The target is a putative bacterial pterin-4-alpha-carbinolamine dehydratase. The site considered here is a surface of helices and the loops near its N-terminus, and the binder is an antibody Fv.

Target sequence: MPETLNPQQFNDLDNWDVDEKGQKISRSFKFKDFKEAWAFMSKCADYAEKMDHHPEWSNVYNKVEVTLTTHDAGGLTQKDLHLAQAMNSFSG

Starting Fv: VH: EVQLVESGGGLVQPGGSLRLSCAASGFSLRRYAIHWVRQAPGKGLEWVASIIDDVNLDYYADSVKGRFTISADTSKNTAYLQMNSLRAEDTAVYYCARPSTLSIWYAGLAYWGQGTLVTVSS VL: DIQMTQSPSSLSASVGDRVTITCRASQSINNHLAWYQQKPGKAPKLLIYSASTLQSGVPSRFSGSRSGTDFTLTISSLQPEDFATYYCQQGNVESITFGEGTKVEIK

Predicted starting complex, target first:
Amino acid sequence: MPETLNPQQFNDLDNWDVDEKGQKISRSFKFKDFKEAWAFMSKCADYAEKMDHHPEWSNVYNKVEVTLTTHDAGGLTQKDLHLAQAMNSFSG
Amino acid sequence: EVQLVESGGGLVQPGGSLRLSCAASGFSLRRYAIHWVRQAPGKGLEWVASIIDDVNLDYYADSVKGRFTISADTSKNTAYLQMNSLRAEDTAVYYCARPSTLSIWYAGLAYWGQGTLVTVSS
Amino acid sequence: DIQMTQSPSSLSASVGDRVTITCRASQSINNHLAWYQQKPGKAPKLLIYSASTLQSGVPSRFSGSRSGTDFTLTISSLQPEDFATYYCQQGNVESITFGEGTKVEIK
Repeated sequence: MPETLNPQQFNDLDNWDVDEKGQKISRSFKFKDFKEAWAFMSKCADYAEKMDHHPEWSNVYNKVEVTLTTHDAGGLTQKDLHLAQAMNSFSG
Repeated sequence: EVQLVESGGGLVQPGGSLRLSCAASGFSLRRYAIHWVRQAPGKGLEWVASIIDDVNLDYYADSVKGRFTISADTSKNTAYLQMNSLRAEDTAVYYCARPSTLSIWYAGLAYWGQGTLVTVSS
Repeated sequence: DIQMTQSPSSLSASVGDRVTITCRASQSINNHLAWYQQKPGKAPKLLIYSASTLQSGVPSRFSGSRSGTDFTLTISSLQPEDFATYYCQQGNVESITFGEGTKVEIK
């Protein structure tokens, strides 16, 4: 089981919010249109599947809401950090 | 203190195999990415492969996909690069390197080993 | 595939000169750009990461900047120990790419 990370280890992660308990991170992404939002989600899905770690997320048109946590660890792990970093890269 | 020491380089014939080791100390390779970067004589730096053991991620440059395999043994705090089907163009000094932070890709590579020379020649 | 175009490939300069080296990324990489110095027979040494953040122990005469996909390493006053080859490096979730290098030679 991956070791849990404290909130300070996410300080260099751009544009993500850490919840009050330090157990989840979240970000909202906005795109030009649905096609761009879907392309982003498709890249994220491939990466998530490779690392066997999947987001809690939703999409409405050009907006994607993402929450990351590691359920079986009861908090944040390196999996959440690495997936968030990948999502930031795919959104740019 | 963070240290990386490469070993296992040497002379090998084309089509041969060689396994490089990257012994880490001062940190757990379980959590940090380990990158292999090579430099052919008189040439620039070329990324080869990366591993992050804790999240089961590995990555390869196109030039080595299908021929090289990166792995880690966390009990020995050591990463490995298994190189098969070696070619003359694989001749290089091979470095292992670690980022300054837990970020895999976005932090600079702050820690480097001394390098180990691989020569692929008839 | 992100390509890094580094220029110039070499330059000659005198001690005290201001030296500027550039890298251009083929697409957006945010500020995910590092600079390295390498001397013959040695491993690369990290100078700058995140486009403009100076690595601990690196002299303040080194600086980095970004304008869109153009990145610049500046040495404000070249010293004898600065004659070396310099590389830029970008990281992406799938790969790392180095520039081709810039050799800085004494004039």

Binder residues carry H: or L: for the heavy or light chain, numbered sequentially along each; unprefixed residues are the target's. All structures and outcomes here are computed rather than measured. Each design modifies the current lead, initially the starting Fv.

We begin with H:Val55→Thr + H:Asn56→Ser + H:Leu57→His in CDR-H2. The starting Fv cannot be placed reliably on the target, so the old contacts are unknown. This design is predicted to bind more weakly and is dropped. Its placement is also uncertain, leaving no structural explanation.

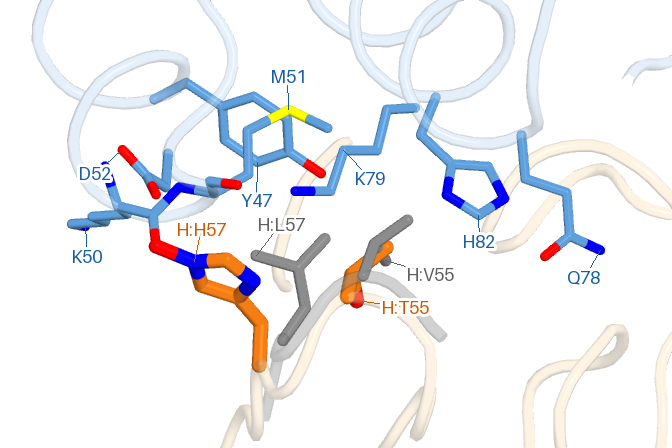
H:Leu57→His and H:Val55→Thr near Tyr47, Met51 and His82, with old side chains gray, new ones orange and target residues blue. The close-ups each come from a single predicted structure, whose polar contacts are dashed; only those that persist from model to model count as bonds in the text.

H:Tyr106→His + L:Val93→Phe alters both CDR3 loops, again at residues with unknown partners. Predicted binding is about the same, and the starting Fv stays. There is still no dependable pose to interpret.

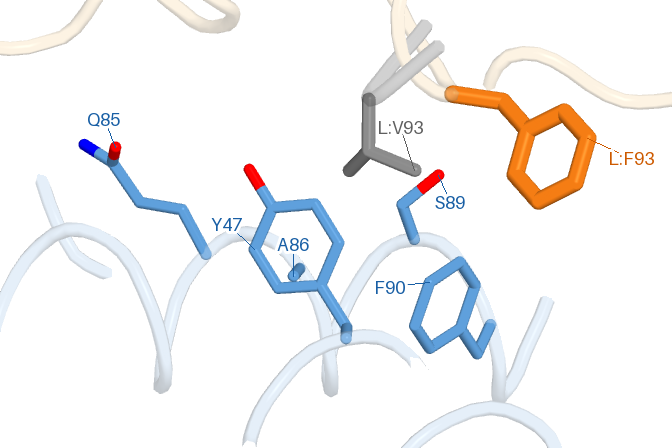
L:Val93→Phe near Tyr47, Ser89 and Phe90.

H:Asp54→Tyr + H:Tyr59→Asn returns to CDR-H2, whose contacts remain undefined. The pair is predicted to bind more tightly and becomes the current lead. A pose now emerges, with H:Tyr54 resting against Gln78 and H:Asn59 making no lasting contact. The ring plausibly offers packing surface that aspartate lacks, though either replacement could contribute.

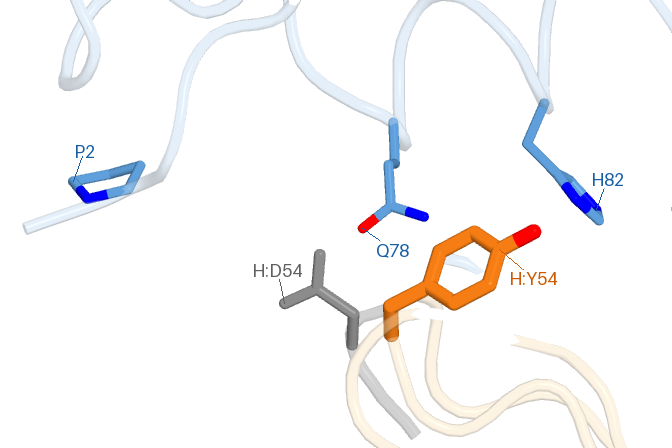
H:Asp54→Tyr beside Pro2, Gln78 and His82.

In H:Ile52→Leu + H:Ser103→Tyr, the old isoleucine lies against His82, and the CDR-H3 serine has a backbone hydrogen bond to Gln85. Tighter binding is predicted, so both replacements are kept. H:Leu52 only grazes His82, but H:Tyr103 hydrogen-bonds to the backbone of Gln9 and Leu13 and nestles among Asp12, Leu13, Leu81 and Gln85. Tyrosine likely suits this spot because it pairs a broad ring with a polar tip, although its effect is not isolated here.

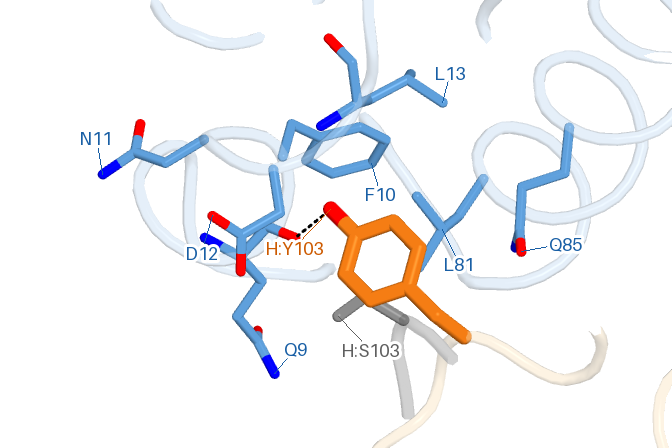
H:Ser103→Tyr among Gln9, Asp12, Leu13, Leu81 and Gln85.

Next comes H:Tyr54→Gln + H:Val55→Gln. The tyrosine touches Gln78 and His82, and the valine Met51, Lys79 and His82. The result is predicted to bind more weakly and is set aside. H:Gln55 keeps the valine's partners, but H:Gln54 finds no steady ones, and H:Leu57 loses Lys50. Flexible polar side chains probably cover this patch less effectively.

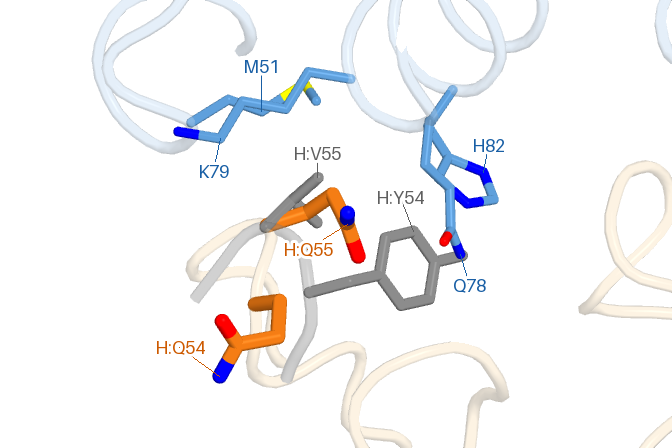
H:Tyr54→Gln and H:Val55→Gln near Met51, Gln78, Lys79 and His82.

H:Tyr103→Glu replaces only the ring that sits between Leu13 and Leu81 and bonds to target backbone. Predicted binding is far weaker, and the tyrosine stays. Glutamate merely brushes Gln85, and H:Tyr54 loses His82; new contacts from H:Asp58 to Lys50 and L:Glu94 to Tyr47 do not compensate. Lost packing and hydrogen bonds are the likely cause, perhaps with repulsion from Asp12.

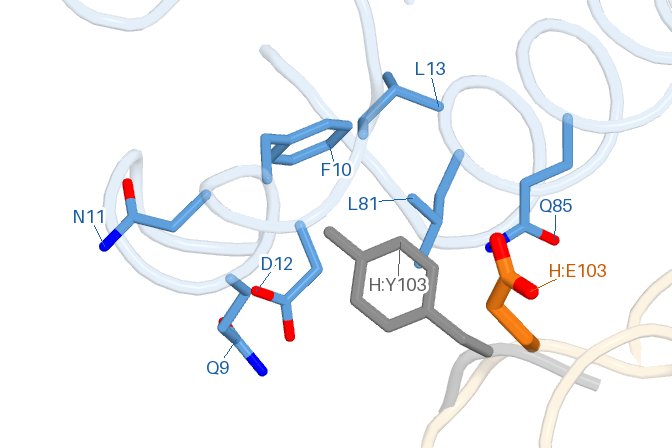
H:Tyr103→Glu near Asp12, Leu13, Leu81 and Gln85.

L:Glu94→Tyr changes a CDR-L3 residue with no consistent target partner. This design is predicted to bind more tightly and takes over as the current lead. The new ring meets Phe90, while H:Trp105 gains Ala86 and L:Val93 gains a backbone hydrogen bond to Ser89. The benefit belongs to this one replacement, probably because an aromatic ring covers phenylalanine without the cost of stripping water from a charge.

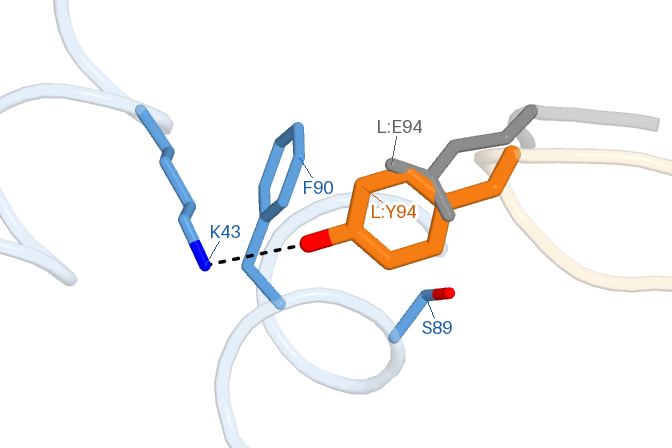
L:Glu94→Tyr beside Lys43, Ser89 and Phe90.

Consider H:Asn56→Met + H:Leu102→Phe + L:Val93→Tyr. The asparagine has no regular contact, the leucine touches Leu5, and the valine lies against Tyr47, Ser89 and Phe90. The design is predicted to bind much more weakly and is discarded. It can no longer be placed with confidence. The larger side chains may crowd the interface, but no contacts are available to confirm this.

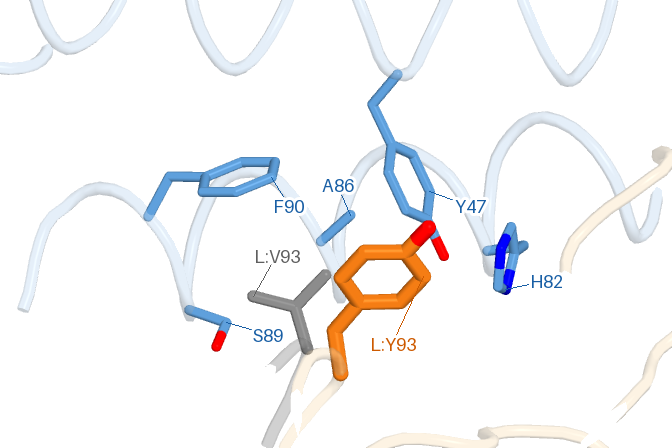
L:Val93→Tyr, laid onto the earlier pose, near Tyr47, Ala86, Ser89 and Phe90.

H:Tyr54→Glu + H:Leu102→Met + H:Tyr103→Arg changes residues touching Gln78, Leu5 and the Leu13 region, respectively. Weaker binding is predicted, and the current lead stands. H:Glu54 hydrogen-bonds to Gln78, H:Met102 contacts Gln78 and His82, and H:Arg103 forms a salt bridge with Asp12. However, the tyrosine's bonds to target backbone disappear, and H:Ile104 and H:Trp105 lose contacts with Gln85. The new polar pairings apparently fail to repay those losses.

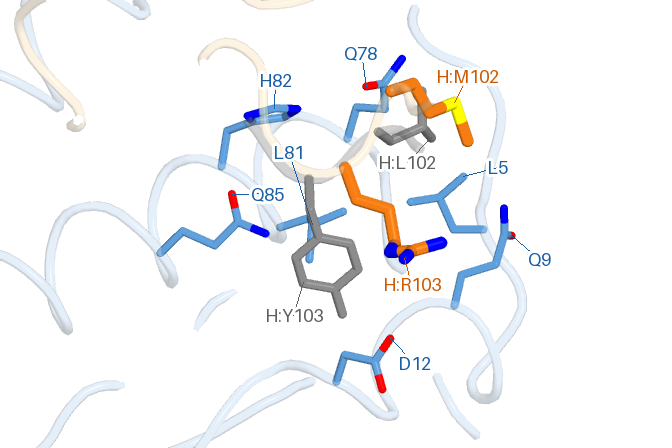
H:Tyr103→Arg and H:Leu102→Met near Leu5, Asp12, Gln78 and Gln85.

Now take H:Arg31→Leu + H:Trp105→Leu + L:Val93→Ile. The CDR-H1 arginine forms a salt bridge with Glu3, the tryptophan covers Gln85 and Ala86, and the valine meets Tyr47, Ser89 and Phe90. The combination is predicted to bind more tightly, and all three are carried forward. H:Leu31 lies against Glu3 and retains a backbone hydrogen bond to Gln78. H:Leu105 touches Gln85 and makes a backbone hydrogen bond to it, while L:Ile93 contacts Tyr47 and Ala86. Nearby, H:Leu102 gains Gln9 and Gln78, and L:Tyr94 gains Tyr47. The aliphatic side chains may let the loops settle more snugly, but their contributions cannot be separated.

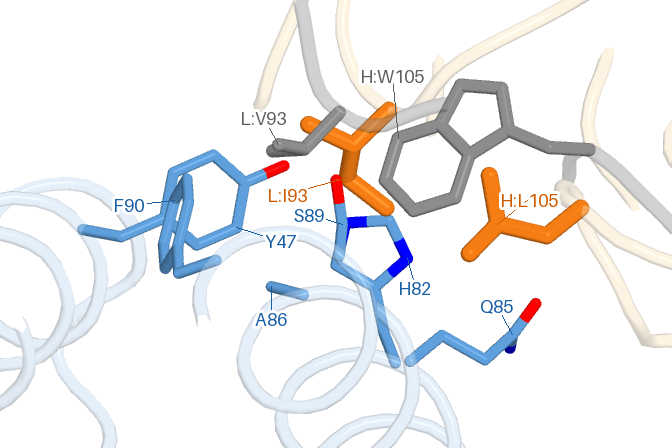
L:Val93→Ile and H:Trp105→Leu near Tyr47, Gln85, Ala86 and Phe90.

H:Leu31→Asp + H:Tyr54→Thr replaces the leucine against Glu3 and the ring against Gln78 and His82. Predicted binding weakens sharply, so neither is kept. H:Asp31 preserves the backbone bond to Gln78 but leaves Glu3, and H:Thr54 touches Pro2 instead of the ring's partners. Reduced packing and an acid near Glu3 could both hurt.

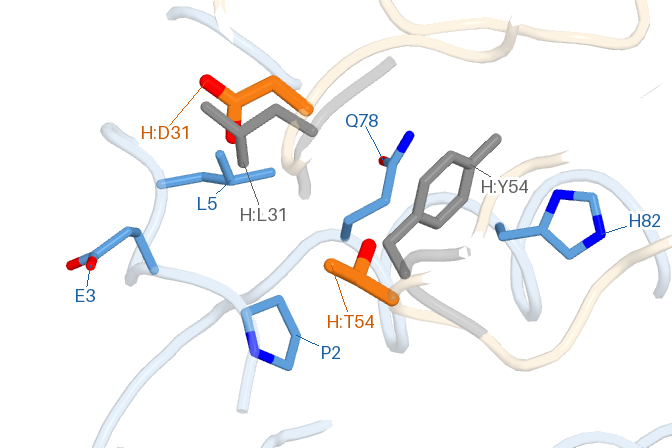
H:Leu31→Asp and H:Tyr54→Thr near Pro2, Glu3, Gln78 and His82.

H:Leu57→Val shortens a side chain spanning Tyr47, Lys50 and Met51. The design is predicted to bind about equally well, and leucine is retained. Valine reaches only Lys50, which suggests that the other two contacts add little.

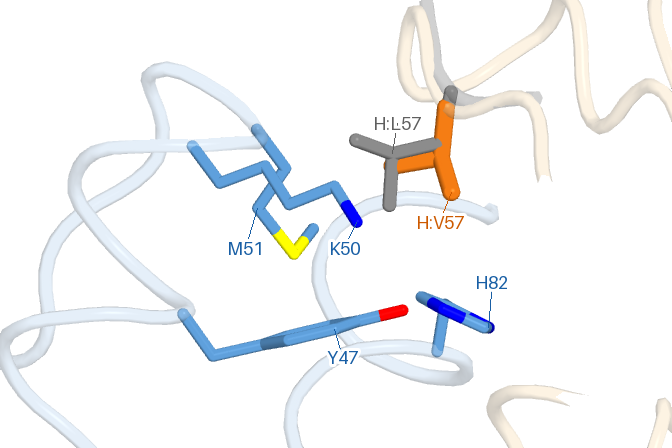
H:Leu57→Val beside Tyr47, Lys50 and Met51.

H:Leu57→Thr + H:Leu102→Gly + H:Tyr103→Trp changes that same leucine, another lying on Leu5 and Gln9, and the tyrosine now bonded to the backbone of Gln9, Asp12 and Leu13. Much weaker binding is predicted, and the design is dropped. The pose shifts: H:Thr57 touches Lys50, H:Gly102 keeps only a backbone bond to Gln78, and H:Trp103 lies against Leu5, Gln9 and Gln78. Some hydrogen bonds appear elsewhere, but H:Leu31, H:Tyr54 and H:Ile104 all lose contacts. Tryptophan lacks the tyrosine hydroxyl and glycine may loosen the loop, so several causes are plausible.

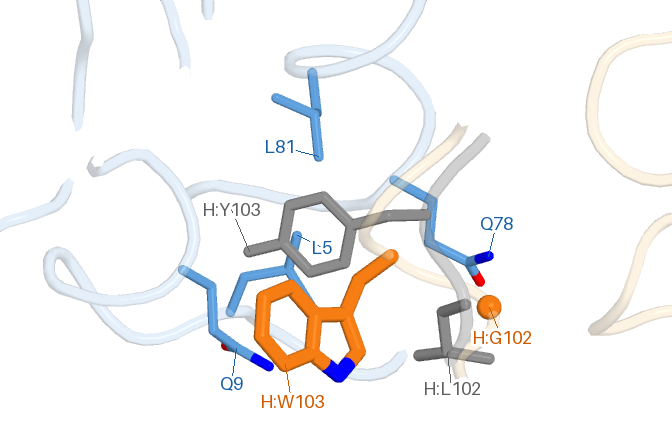
H:Tyr103→Trp and H:Leu102→Gly near Leu5, Gln9, Gln78 and Leu81, with the old binder laid onto the new pose.

In H:Tyr54→Asp + H:Leu57→Val + L:Asn92→Thr, the old ring covers Gln78 and His82, the leucine spans Tyr47, Lys50 and Met51, and the asparagine has no stable partner. This design is predicted to bind far more weakly and is not adopted. H:Asp54 and H:Val57 make only glancing contacts, and L:Thr92 remains unengaged. Since H:Val57 alone is tolerated, suspicion falls mainly on the missing ring.

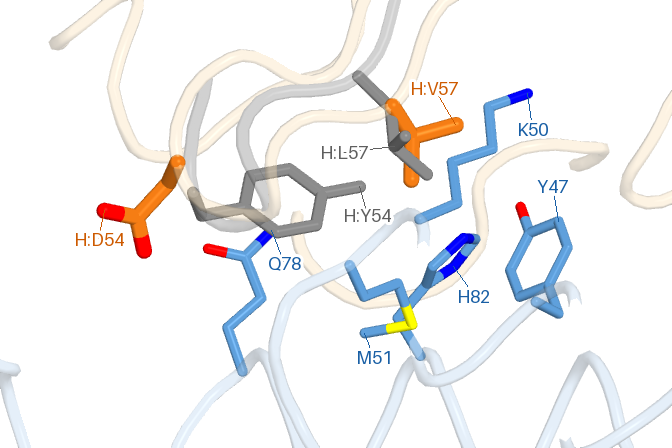
H:Tyr54→Asp and H:Leu57→Val near Tyr47, Met51, Gln78 and His82.

H:Tyr54→Asp by itself removes the ring from Gln78 and His82, restoring the starting residue. The predicted loss of binding is large, so tyrosine stays. Aspartate just skims Pro2, Glu3, Gln78 and Lys79. This replacement alone could account for the previous result, probably because a short, strongly hydrated side chain cannot reproduce the ring's packing.

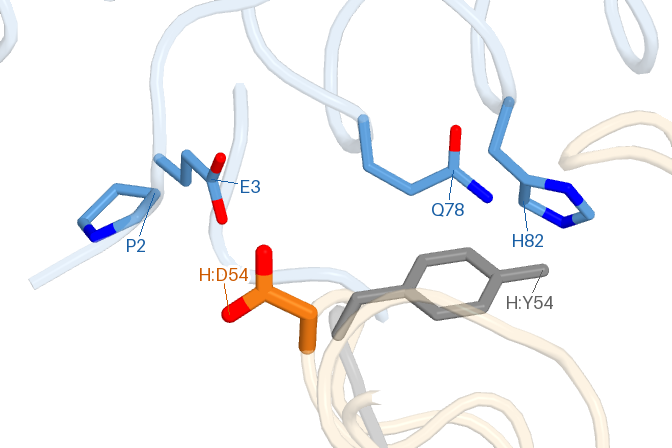
H:Tyr54→Asp near Pro2, Glu3, Gln78 and His82.

H:Asp58→Thr alters a CDR-H2 residue with no persistent target contact. Predicted binding is essentially unchanged, as is the current lead. Threonine is likewise unengaged, which probably explains the tolerance, although H:Leu31 loses its contact with Glu3.

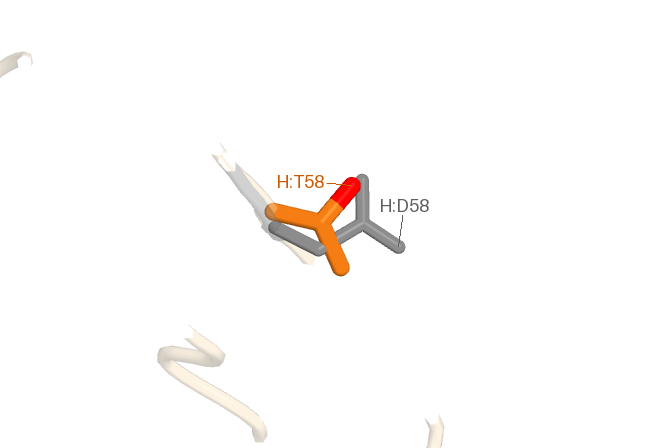
H:Asp58→Thr, with no target residue close enough to draw.

The best design overall therefore carries H:Arg31→Leu + H:Ile52→Leu + H:Asp54→Tyr + H:Tyr59→Asn + H:Ser103→Tyr + H:Trp105→Leu + L:Val93→Ile + L:Glu94→Tyr. It has a confidently modelled interface and is predicted to bind far more tightly than the starting Fv.

Its sequence: VH: EVQLVESGGGLVQPGGSLRLSCAASGFSLRLYAIHWVRQAPGKGLEWVASILDYVNLDNYADSVKGRFTISADTSKNTAYLQMNSLRAEDTAVYYCARPSTLYILYAGLAYWGQGTLVTVSS VL: DIQMTQSPSSLSASVGDRVTITCRASQSINNHLAWYQQKPGKAPKLLIYSASTLQSGVPSRFSGSRSGTDFTLTISSLQPEDFATYYCQQGNIYSITFGEGTKVEIK

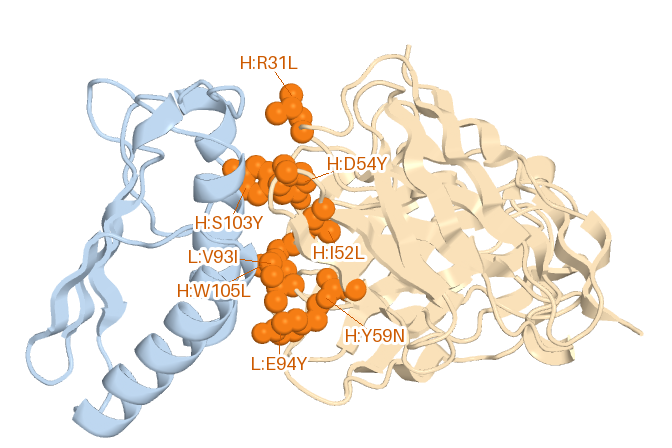
The whole final complex, with the target pale blue, the binder pale orange and side chains that differ from the start as orange spheres.

Against this target, the predictions favor three tyrosines. H:Tyr103 lies against Leu13 and Leu81 while hydrogen-bonding to target backbone, H:Tyr54 covers Gln78 and His82, and L:Tyr94 joins Tyr47 and Phe90. Each is supported by a single-replacement comparison.

Around them, the favored design uses aliphatic side chains, though the evidence comes from combined replacements. H:Val55 meets Met51, Lys79 and His82, and L:Ile93 meets Tyr47 and Ala86. H:Leu31 and H:Leu102 add backbone hydrogen bonds to Gln78, as H:Leu105 and the unchanged H:Ile104 do to Gln85. H:Leu57 tolerates valine, and H:Asp58 tolerates threonine.

The predictions disfavor trading H:Tyr54 or H:Tyr103 for acidic residues, and every tested combination that removes either ring also fares worse, even with a new salt bridge or a larger ring. They likewise discourage enlarging H:Asn56, H:Leu102 and the residue at L:93 together.